Side-chain swaps in an antibody Fv against profilin

The target is profilin from Rhizoctonia solani.

Target sequence: MSYSWPDWANRIKSDAALHHAAIIGKPASPGATGGVWGATEGFTVTPDEEKKIDKAFKEQSLAEGVVLGGTKYMGRTFLQDNLLHGVRTSAPRSEATLVWALKTCYLVTVFDVPTTAQSVIPAVNNLVPYLGG

Starting Fv, with heavy (HC) and light (LC) chains each numbered sequentially: VH: QVQLVQSGAEVKKPGSSVKVSCKASGGSSDPYLIHWVRQAPGQGLEWMGEIYPDSGSADYNQRFKGRVTITADESTSTAYMELSSLRSEDTAVYYCARFDLTKRGGIIDIWGQGTLVTVSS VL: DIVMTQTPLSLSVTPGQPASISCRSSQSLLDSRGNNYLHWYLQKPGQSPQLLIYEASNRFSGVPDRFSGSGSGTDFTLKISRVEAEDVGVYYCMQLFEEPFTFGQGTKLEIK

The predicted pose of the binder on its target:
Amino acid sequence: MSYSWPDWANRIKSDAALHHAAIIGKPASPGATGGVWGATEGFTVTPDEEKKIDKAFKEQSLAEGVVLGGTKYMGRTFLQDNLLHGVRTSAPRSEATLVWALKTCYLVTVFDVPTTAQSVIPAVNNLVPYLGG
Amino acid sequence: QVQLVQSGAEVKKPGSSVKVSCKASGGSSDPYLIHWVRQAPGQGLEWMGEIYPDSGSADYNQRFKGRVTITADESTSTAYMELSSLRSEDTAVYYCARFDLTKRGGIIDIWGQGTLVTVSS
Amino acid sequence: DIVMTQTPLSLSVTPGQPASISCRSSQSLLDSRGNNYLHWYLQKPGQSPQLLIYEASNRFSGVPDRFSGSGSGTDFTLKISRVEAEDVGVYYCMQLFEEPFTFGQGTKLEIK
């Protein structure tokens, strides 16, 4: 069975016990956005937010962090250049994000305790092959 | 036991810059941020910004954006705050403080001793 | 920006008597998990601020039990059941709910 992109976002949210998930196309040209291919209900990633994600990965820079659904996250680290770990700058500061850079898209996850990065990473990595990664 | 030790007091002329250091010692490997807060003589506390030292990611109170730069050197466990284009109104004690991420979404629990910066013509 | 308003701005208290300080925020500091991101600090004369109460009601390590915090959302109170000479200083409430993080104006406590 073939999943739509919103179906994939919901599958990822369920499997990894997330608050939010989104799949965002990589831009075709400099200064463009790839657009949100799918996102869980209530999670809106704007074009300006997409550009910050793309910039962080292209520059391999955590200096500006990312903004997701209107919430700012300061970058903590990159894992193997393709996985950004960020921490929320407003309450609750236990909330975190992991963003994967895949071949054609970014995979955005947002989660909070009791869910941890340690549990999210393997759950999402099990699905990455189906997302073109 | 974590301690934050700041650089010594400075006297500066208007229009110049100051760079205050904050060295963390005796800490654990748990994640933390360094915040910068200032206090003008006889006044209250004003938050300037924060930095995640191991990534260099910083965030600023917009009142200071353009004049303040917060950086860190993870190899020496030292954070820095640089304030440019100094005015007499910038005369204050500048504090660094640790934001401990391991407790209930974070708390500021440890403060440096403060660094007096005096701006006079 | 979240505005933090303390009352009173000054207190003069006889040793052994209680003191109460109010802090109001311009918006709720309560997150969806029920945590209040309101903290209380004491700055003794010539010293750096020190944490007294975190998340509205939790005493920080080493803080005497005569200090207590209460309140939720937008209205918070710090109480000292019996003021001692060493309690002299300026008390600040601070919100860590959203940037820019902000403090109240301070409440100066003096001994009569």
């Amino acid at each position: 069975m073939s999943y739509s992109w919103p179906d994939w976002a919901n599958r990822i949210k369920s499997d990894a016990a997330l608050h939010h998930a989104a799949i965002i196309g990589k831009p075709a040209s400099p200064g463009a956005t790839g657009g949100v291919w799918g996102a869980t209900e209530g999670f809106t990633v704007t074009p300006d937010e997409e550009k910050k994600i793309d910039k962080a990965f292209k520059e391999q820079s955590l200096a500006e962090g990312v903004v997701l659904g209107g919430t700012k996250y300061m970058g903590r680290t990159f894992l193997q250049d393709n996985l950004l770990h960020g921490v929320r700058t407003s309450a609750p500061r236990s909330e975190a994000t992991l963003v994967w850079a895949l071949k054609t898209c970014y995979l955005v996850t947002v989660f909070d305790v009791p869910t941890t990065a340690q549990s999210v990473i393997p759950a999402v990595n099990n699905l990455v092959p189906y997302l073109g990664g | 036991q974590v301690q934050l030790v700041q650089s010594g007091a400075e006297v500066k002329k208007p229009g110049s810059s100051v760079k205050v250091s904050c060295k963390a010692s005796g800490g654990s490997s748990d994640p933390y941020l360094i915040h910068w807060v200032r206090q003008a003589p006889g006044q209250g506390l004003e938050w300037m910004g924060e930095i995640y030292p191991d990534s260099g990611s910083a965030d600023y109170n917009q009142r200071f954006k353009g004049r303040v730069t917060i950086t860190a050197d993870e190899s020496t466990s030292t954070a820095y705050m640089e304030l440019s284009s100094l005015r007499s109104e910038d005369t204050a004690v500048y504090y660094c403080a640790r934001f401990d991420l391991t407790k209930r979404g974070g708390i500021i629990d440890i403060w440096g001793q403060g660094t007096l910066v005096t701006v006079s013509s | 920006d979240i505005v933090m308003t303390q009352t009173p701005l000054s207190l003069s208290v006889t040793p052994g008597q209680p003191a109460s300080i109010s802090c109001r925020s311009s918006q709720s500091l309560l997150d969806s998990r029920g945590n209040n991101y309101l903290h209380w600090y004491l700055q003794k004369p010539g010293q750096s601020p020190q944490l007294l109460i975190y998340e509205a009601s939790n005493r920080f390590s080493g803080v005497p039990d005569r200090f207590s915090g209460s309140g939720s959302g937008t209205d918070f109170t710090l109480k000292i059941s019996r003021v001692e000479a060493e309690d002299v200083g300026v008390y600040y409430c601070m919100q860590l709910f959203e940037e820019p993080f902000t403090f109240g104006q301070g409440t100066k406590l003096e001994i009569k």

All structures and outcomes here are computed rather than measured, with each swap judged by how a structure prediction model scores the interface.

The first trial makes the swap HC T102E in CDR-H3, and predicted affinity increases. Neither threonine nor glutamate holds a steady contact with the target, so the contacts do not explain the gain. The swap is carried forward.

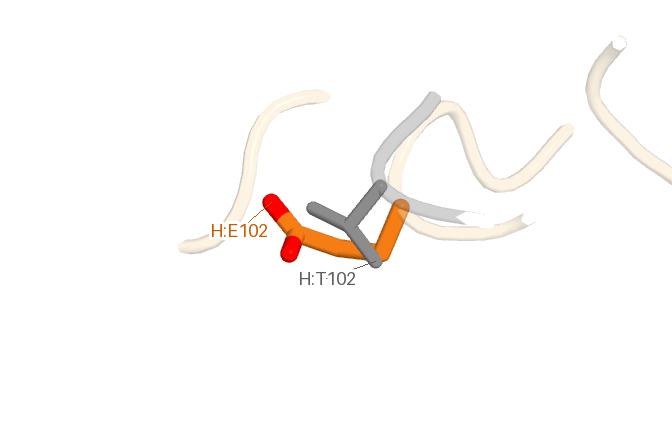
HC T102E, with the old side chain in gray and the new one in orange; target residues, otherwise blue, are too distant to be drawn. Here and below, any dashes link polar atoms that lie close in one sampled model; the discussion ignores those that don't recur across predictions.

Next comes HC E50D in CDR-H2, which is predicted to be severely damaging. The glutamate rests against target M74 and forms a salt bridge with target R93, whereas the aspartate variant cannot be placed on the target with confidence. Aspartate keeps the charge but is one methylene shorter, which suggests that reach matters here. HC E50 stays.

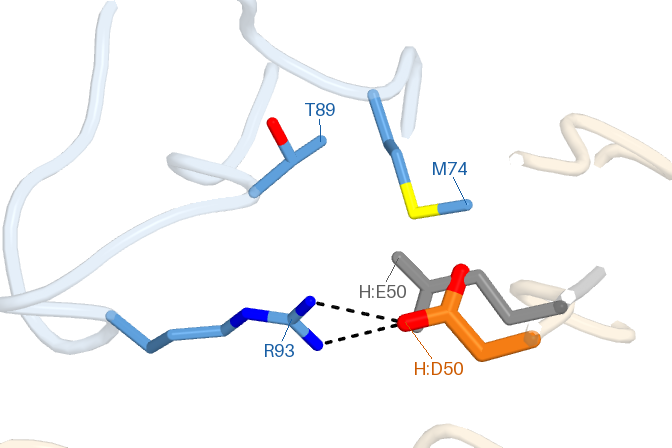
HC E50D with target M74, T89 and R93.

With HC Y52D, also in CDR-H2, predicted binding is weaker. The tyrosine both hydrogen-bonds to target R76 and lies against it. Aspartate offers a salt bridge instead, and HC P31 loses its contact with the same arginine. Pairing charges apparently does not make up for the lost ring, and the tyrosine is retained.

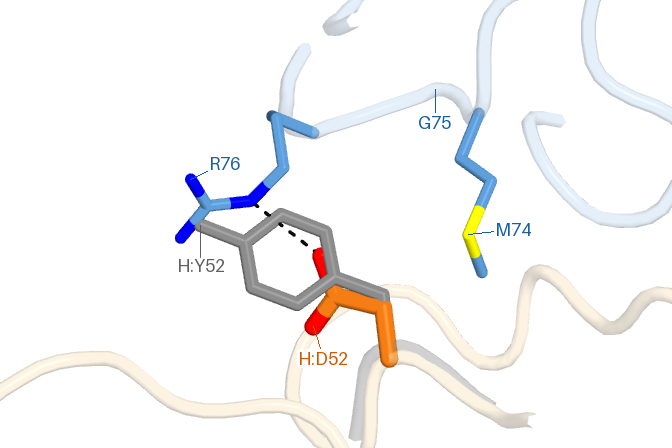
HC Y52D with target M74, G75 and R76.

The double swap HC F99D/LC E99T is superior by the score to the best design so far. In CDR-H3, a phenylalanine leaning on target R93 becomes an aspartate that forms a salt bridge with it, and HC E102 gains a bridge to target R76. In CDR-L3, LC position 99 only grazes target T89 before and after. The new charge pairs are a plausible cause, though this trial cannot divide the credit between the swaps. Both are kept.

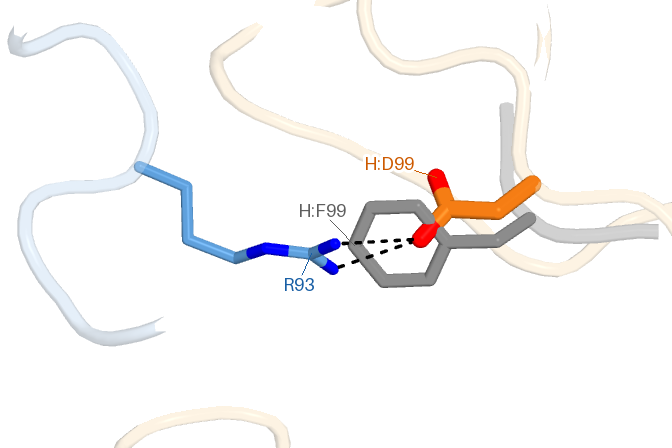
HC F99D with target R93.

HC Y52D is tried again on this updated design, and predicted affinity decreases sharply. Here the tyrosine touches target V87 as well as packing against and hydrogen-bonding to target R76. With aspartate, the model finds no reliable binding arrangement. The ring again seems important for seating the loop, so the swap is dropped.

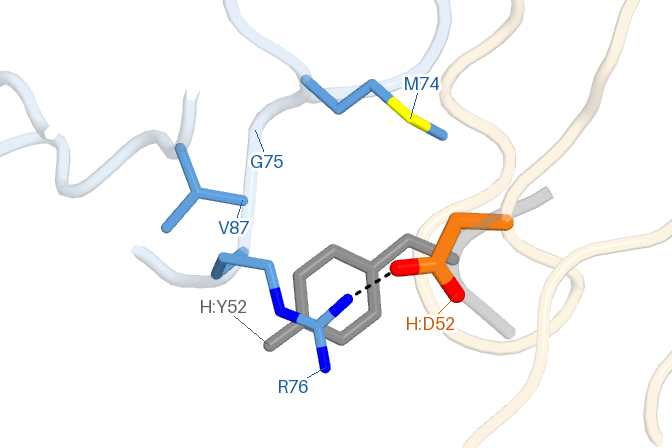
HC Y52D with target M74, G75, R76 and V87.

In CDR-H1, HC L33F gives a much poorer predicted binder. Leucine makes a hydrophobic contact with target M74, but the phenylalanine variant has no dependable modelled complex. Both side chains are nonpolar, so the likely difficulty is fitting a larger, rigid ring into the space. Leucine remains.

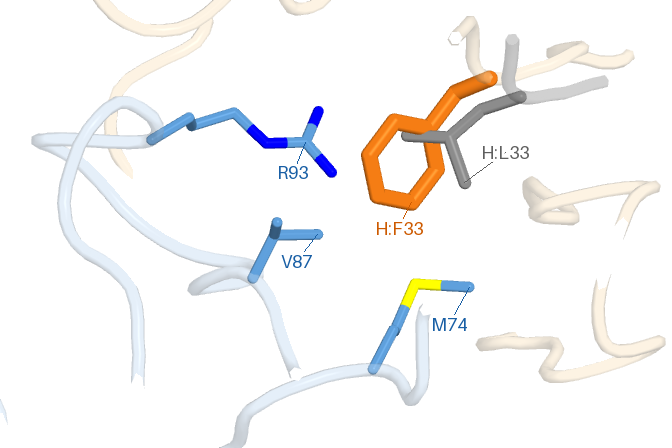
HC L33F with target M74, V87 and R93.

The following trial, HC D99N, is inferior by the score. Asparagine has nearly the shape of aspartate without its charge, and the salt bridge to target R93 fades to a glancing contact. HC Y52 also parts from target V87, and HC E102 from target R76. This close comparison points to the charge as the useful feature, and HC D99 is retained.

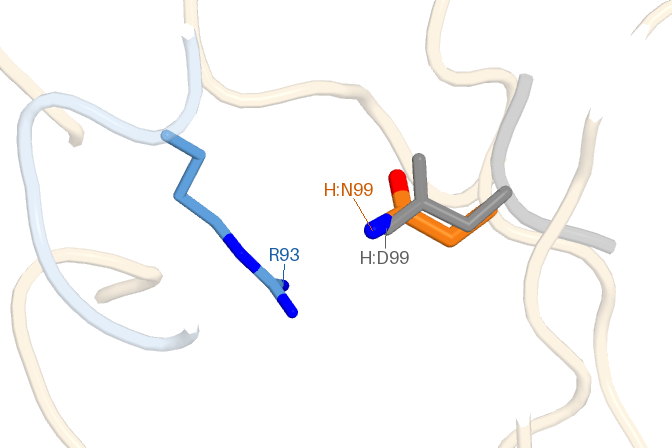
HC D99N with target R93.

HC K103E, a charge reversal in CDR-H3, is predicted to be advantageous. Neither residue has a stable contact with the target, yet the interface shifts. HC L33 now meets target T89, and HC E50 hydrogen-bonds to that threonine. Meanwhile, the salt bridges from HC E50 to target R93 and from HC E102 to target R76 disappear, as does the contact between HC Y52 and target V87. A more negative loop may suit a site bearing lysine and arginines, but no direct contact establishes this. The swap joins the best design so far.

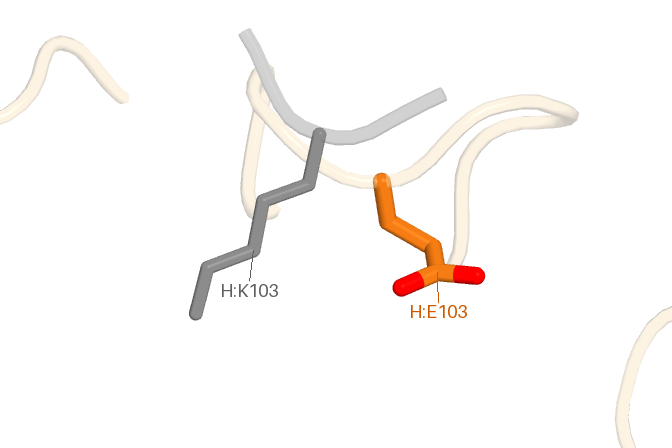
HC K103E, with no target residue near enough to be drawn.

After HC I51Y in CDR-H2, predicted binding is much weaker. The isoleucine only brushes target M74, yet tyrosine leaves the model unsure of how the Fv docks. So slight a contact hardly explains the loss; the larger side chain may disturb the packing that supports neighbouring HC E50 and HC Y52. The swap is discarded.

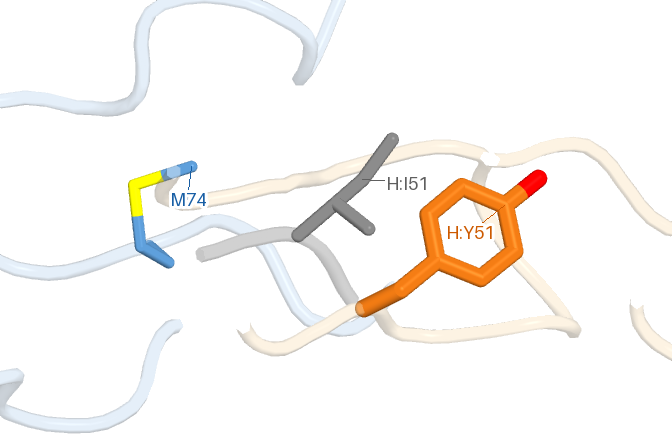
HC I51Y with target M74.

The next trial combines HC Y52E/LC D31E, and the result is far inferior by the score. The HC glutamate still lies against target R76 and replaces the tyrosine's hydrogen bond with a salt bridge. In CDR-L1, LC position 31 goes from skimming target P92 to skimming both target A91 and P92. Neither swap can be blamed alone, although the result agrees with the earlier acidic replacements of HC Y52. Neither is kept.

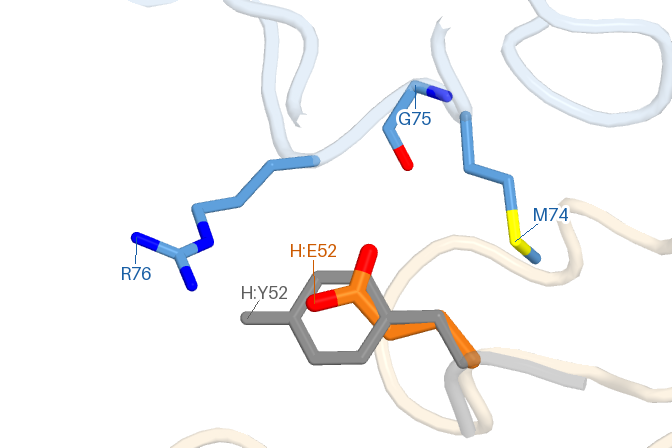
HC Y52E with target M74, G75 and R76.

With HC D99S, predicted affinity decreases. The small, neutral serine gives up the salt bridge to target R93 and finds no lasting partner. HC E50 pairs with that arginine instead, while it and HC L33 both lose hold of target T89. One reading is that an aspartate at HC position 99 satisfies the arginine and frees HC E50 to engage the threonine. The aspartate stays.

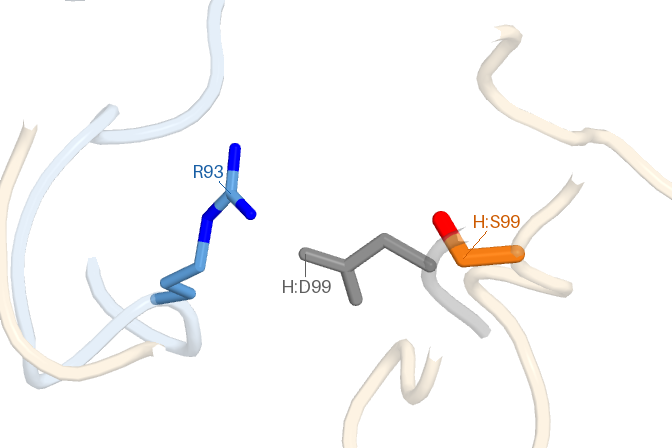
HC D99S with target R93.

HC A58Y in CDR-H2 yields a better predicted binder. The alanine's backbone hydrogen-bonds to the backbone of target A63. Tyrosine preserves that bond, packs against the same residue and adds a backbone hydrogen bond with target K72. Nearby, HC Y52 gains contact with target M74 and V87 but loses its hydrogen bond to target R76, and HC L33 leaves target M74. The gain plausibly comes from extra packing around an intact backbone pairing. The swap is carried forward.

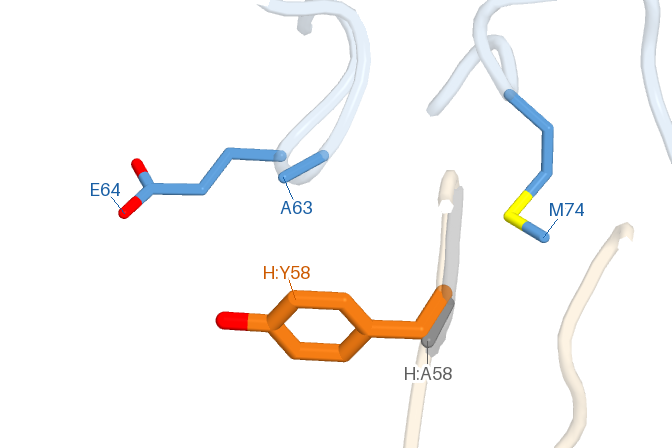
HC A58Y with target A63, E64 and M74.

In the same loop, HC G56V is predicted to be highly damaging. Glycine sits just within reach of target A63, while valine makes no consistent contact. HC L33 and HC E50 lose target T89, HC E50 bridges to target R93, and LC D31 and LC Y37 settle against target P92. Glycine allows backbone angles that are unfavorable for valine, so the swap may reshape the turn and shift the Fv. Glycine is retained.

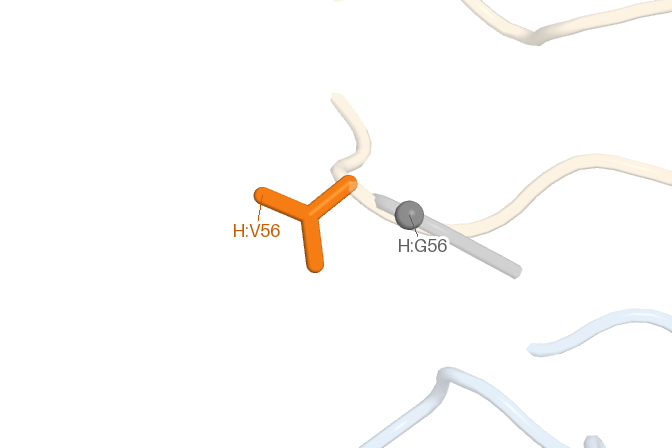
HC G56V, with no target residue close enough to appear.

When HC L33G removes a CDR-H1 side chain, predicted binding is weaker. The leucine's contact with target T89 vanishes, HC E50 also loses that threonine, and HC G105 loses its backbone hydrogen bond to target R93. A new salt bridge from HC D54 to target R76 does not appear to compensate. Together with the phenylalanine result, this suggests a space suited to a medium-sized side chain, and leucine stays.

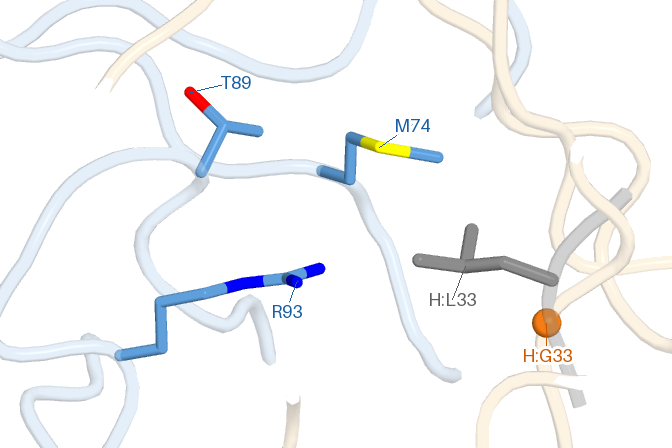
HC L33G with target M74, T89 and R93.

The pair HC Y52R/LC F97L makes a far poorer predicted binder. The tyrosine spans target M74, R76, V87 and T89, whereas arginine touches only target R76, putting two positive charges close together. In CDR-L3, leucine keeps the backbone hydrogen bond to target A91 but loses the phenylalanine's packing there. HC E50 also stops packing against target T89. Repulsion and lost packing could both contribute, and the trial does not separate them. Both swaps are dropped.

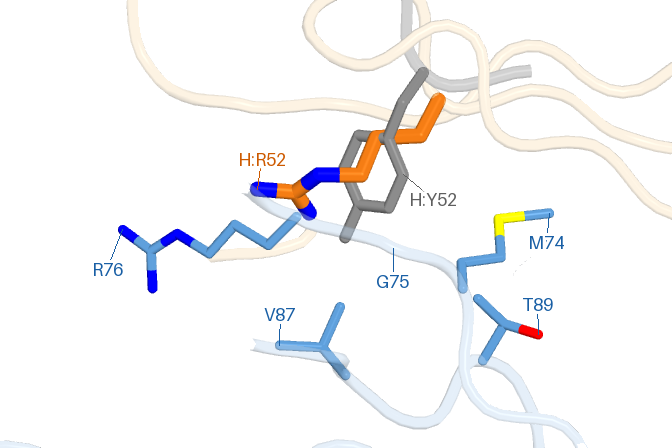
HC Y52R with target M74, G75, R76, V87 and T89.

The overall best design carries HC A58Y/F99D/T102E/K103E and LC E99T. It is far superior to the start by the score, and its interface is modelled with confidence.

Final sequences: VH: QVQLVQSGAEVKKPGSSVKVSCKASGGSSDPYLIHWVRQAPGQGLEWMGEIYPDSGSYDYNQRFKGRVTITADESTSTAYMELSSLRSEDTAVYYCARDDLEERGGIIDIWGQGTLVTVSS VL: DIVMTQTPLSLSVTPGQPASISCRSSQSLLDSRGNNYLHWYLQKPGQSPQLLIYEASNRFSGVPDRFSGSGSGTDFTLKISRVEAEDVGVYYCMQLFETPFTFGQGTKLEIK

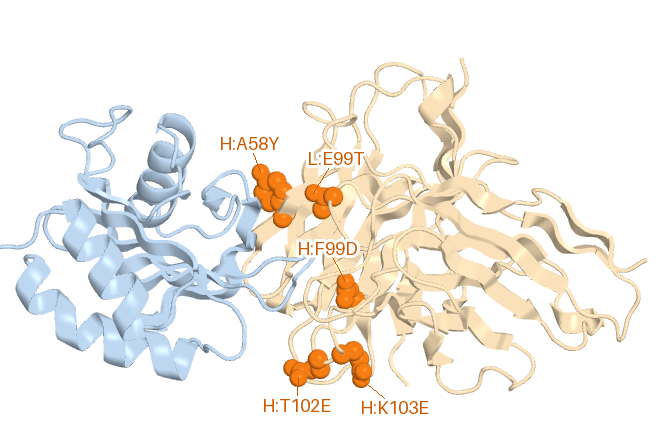
The whole final complex, with the target in pale blue, the binder in pale orange and side chains that differ from the start as orange spheres.

Against this target, the predictions favor an interface built around CDR-H2. They prefer tyrosine at HC 52, covering target M74, R76, V87 and T89, and a glutamate at HC 50 long enough to reach target M74 and T89. Tyrosine at HC 58 adds packing at target A63. Beyond that loop, they favor a medium-sized hydrophobic leucine at HC 33, a negative charge at HC 99 facing target R93, and glutamates at HC 102 and 103, although these last two have no steady target partner in the final model.

Other modelled contacts support this core but are never tested singly. HC S55 and HC S57 hydrogen-bond to the target backbone, HC D59 pairs with target K72, and LC Y37 and LC F97 rest against target A91.

The predictions disfavor shortening HC E50, neutralizing HC D99, putting a ring or a glycine at HC 33, and adding bulk at HC I51 or HC G56. They also disfavor trading the ring of HC Y52 for a charged side chain, even one that forms a salt bridge with target R76.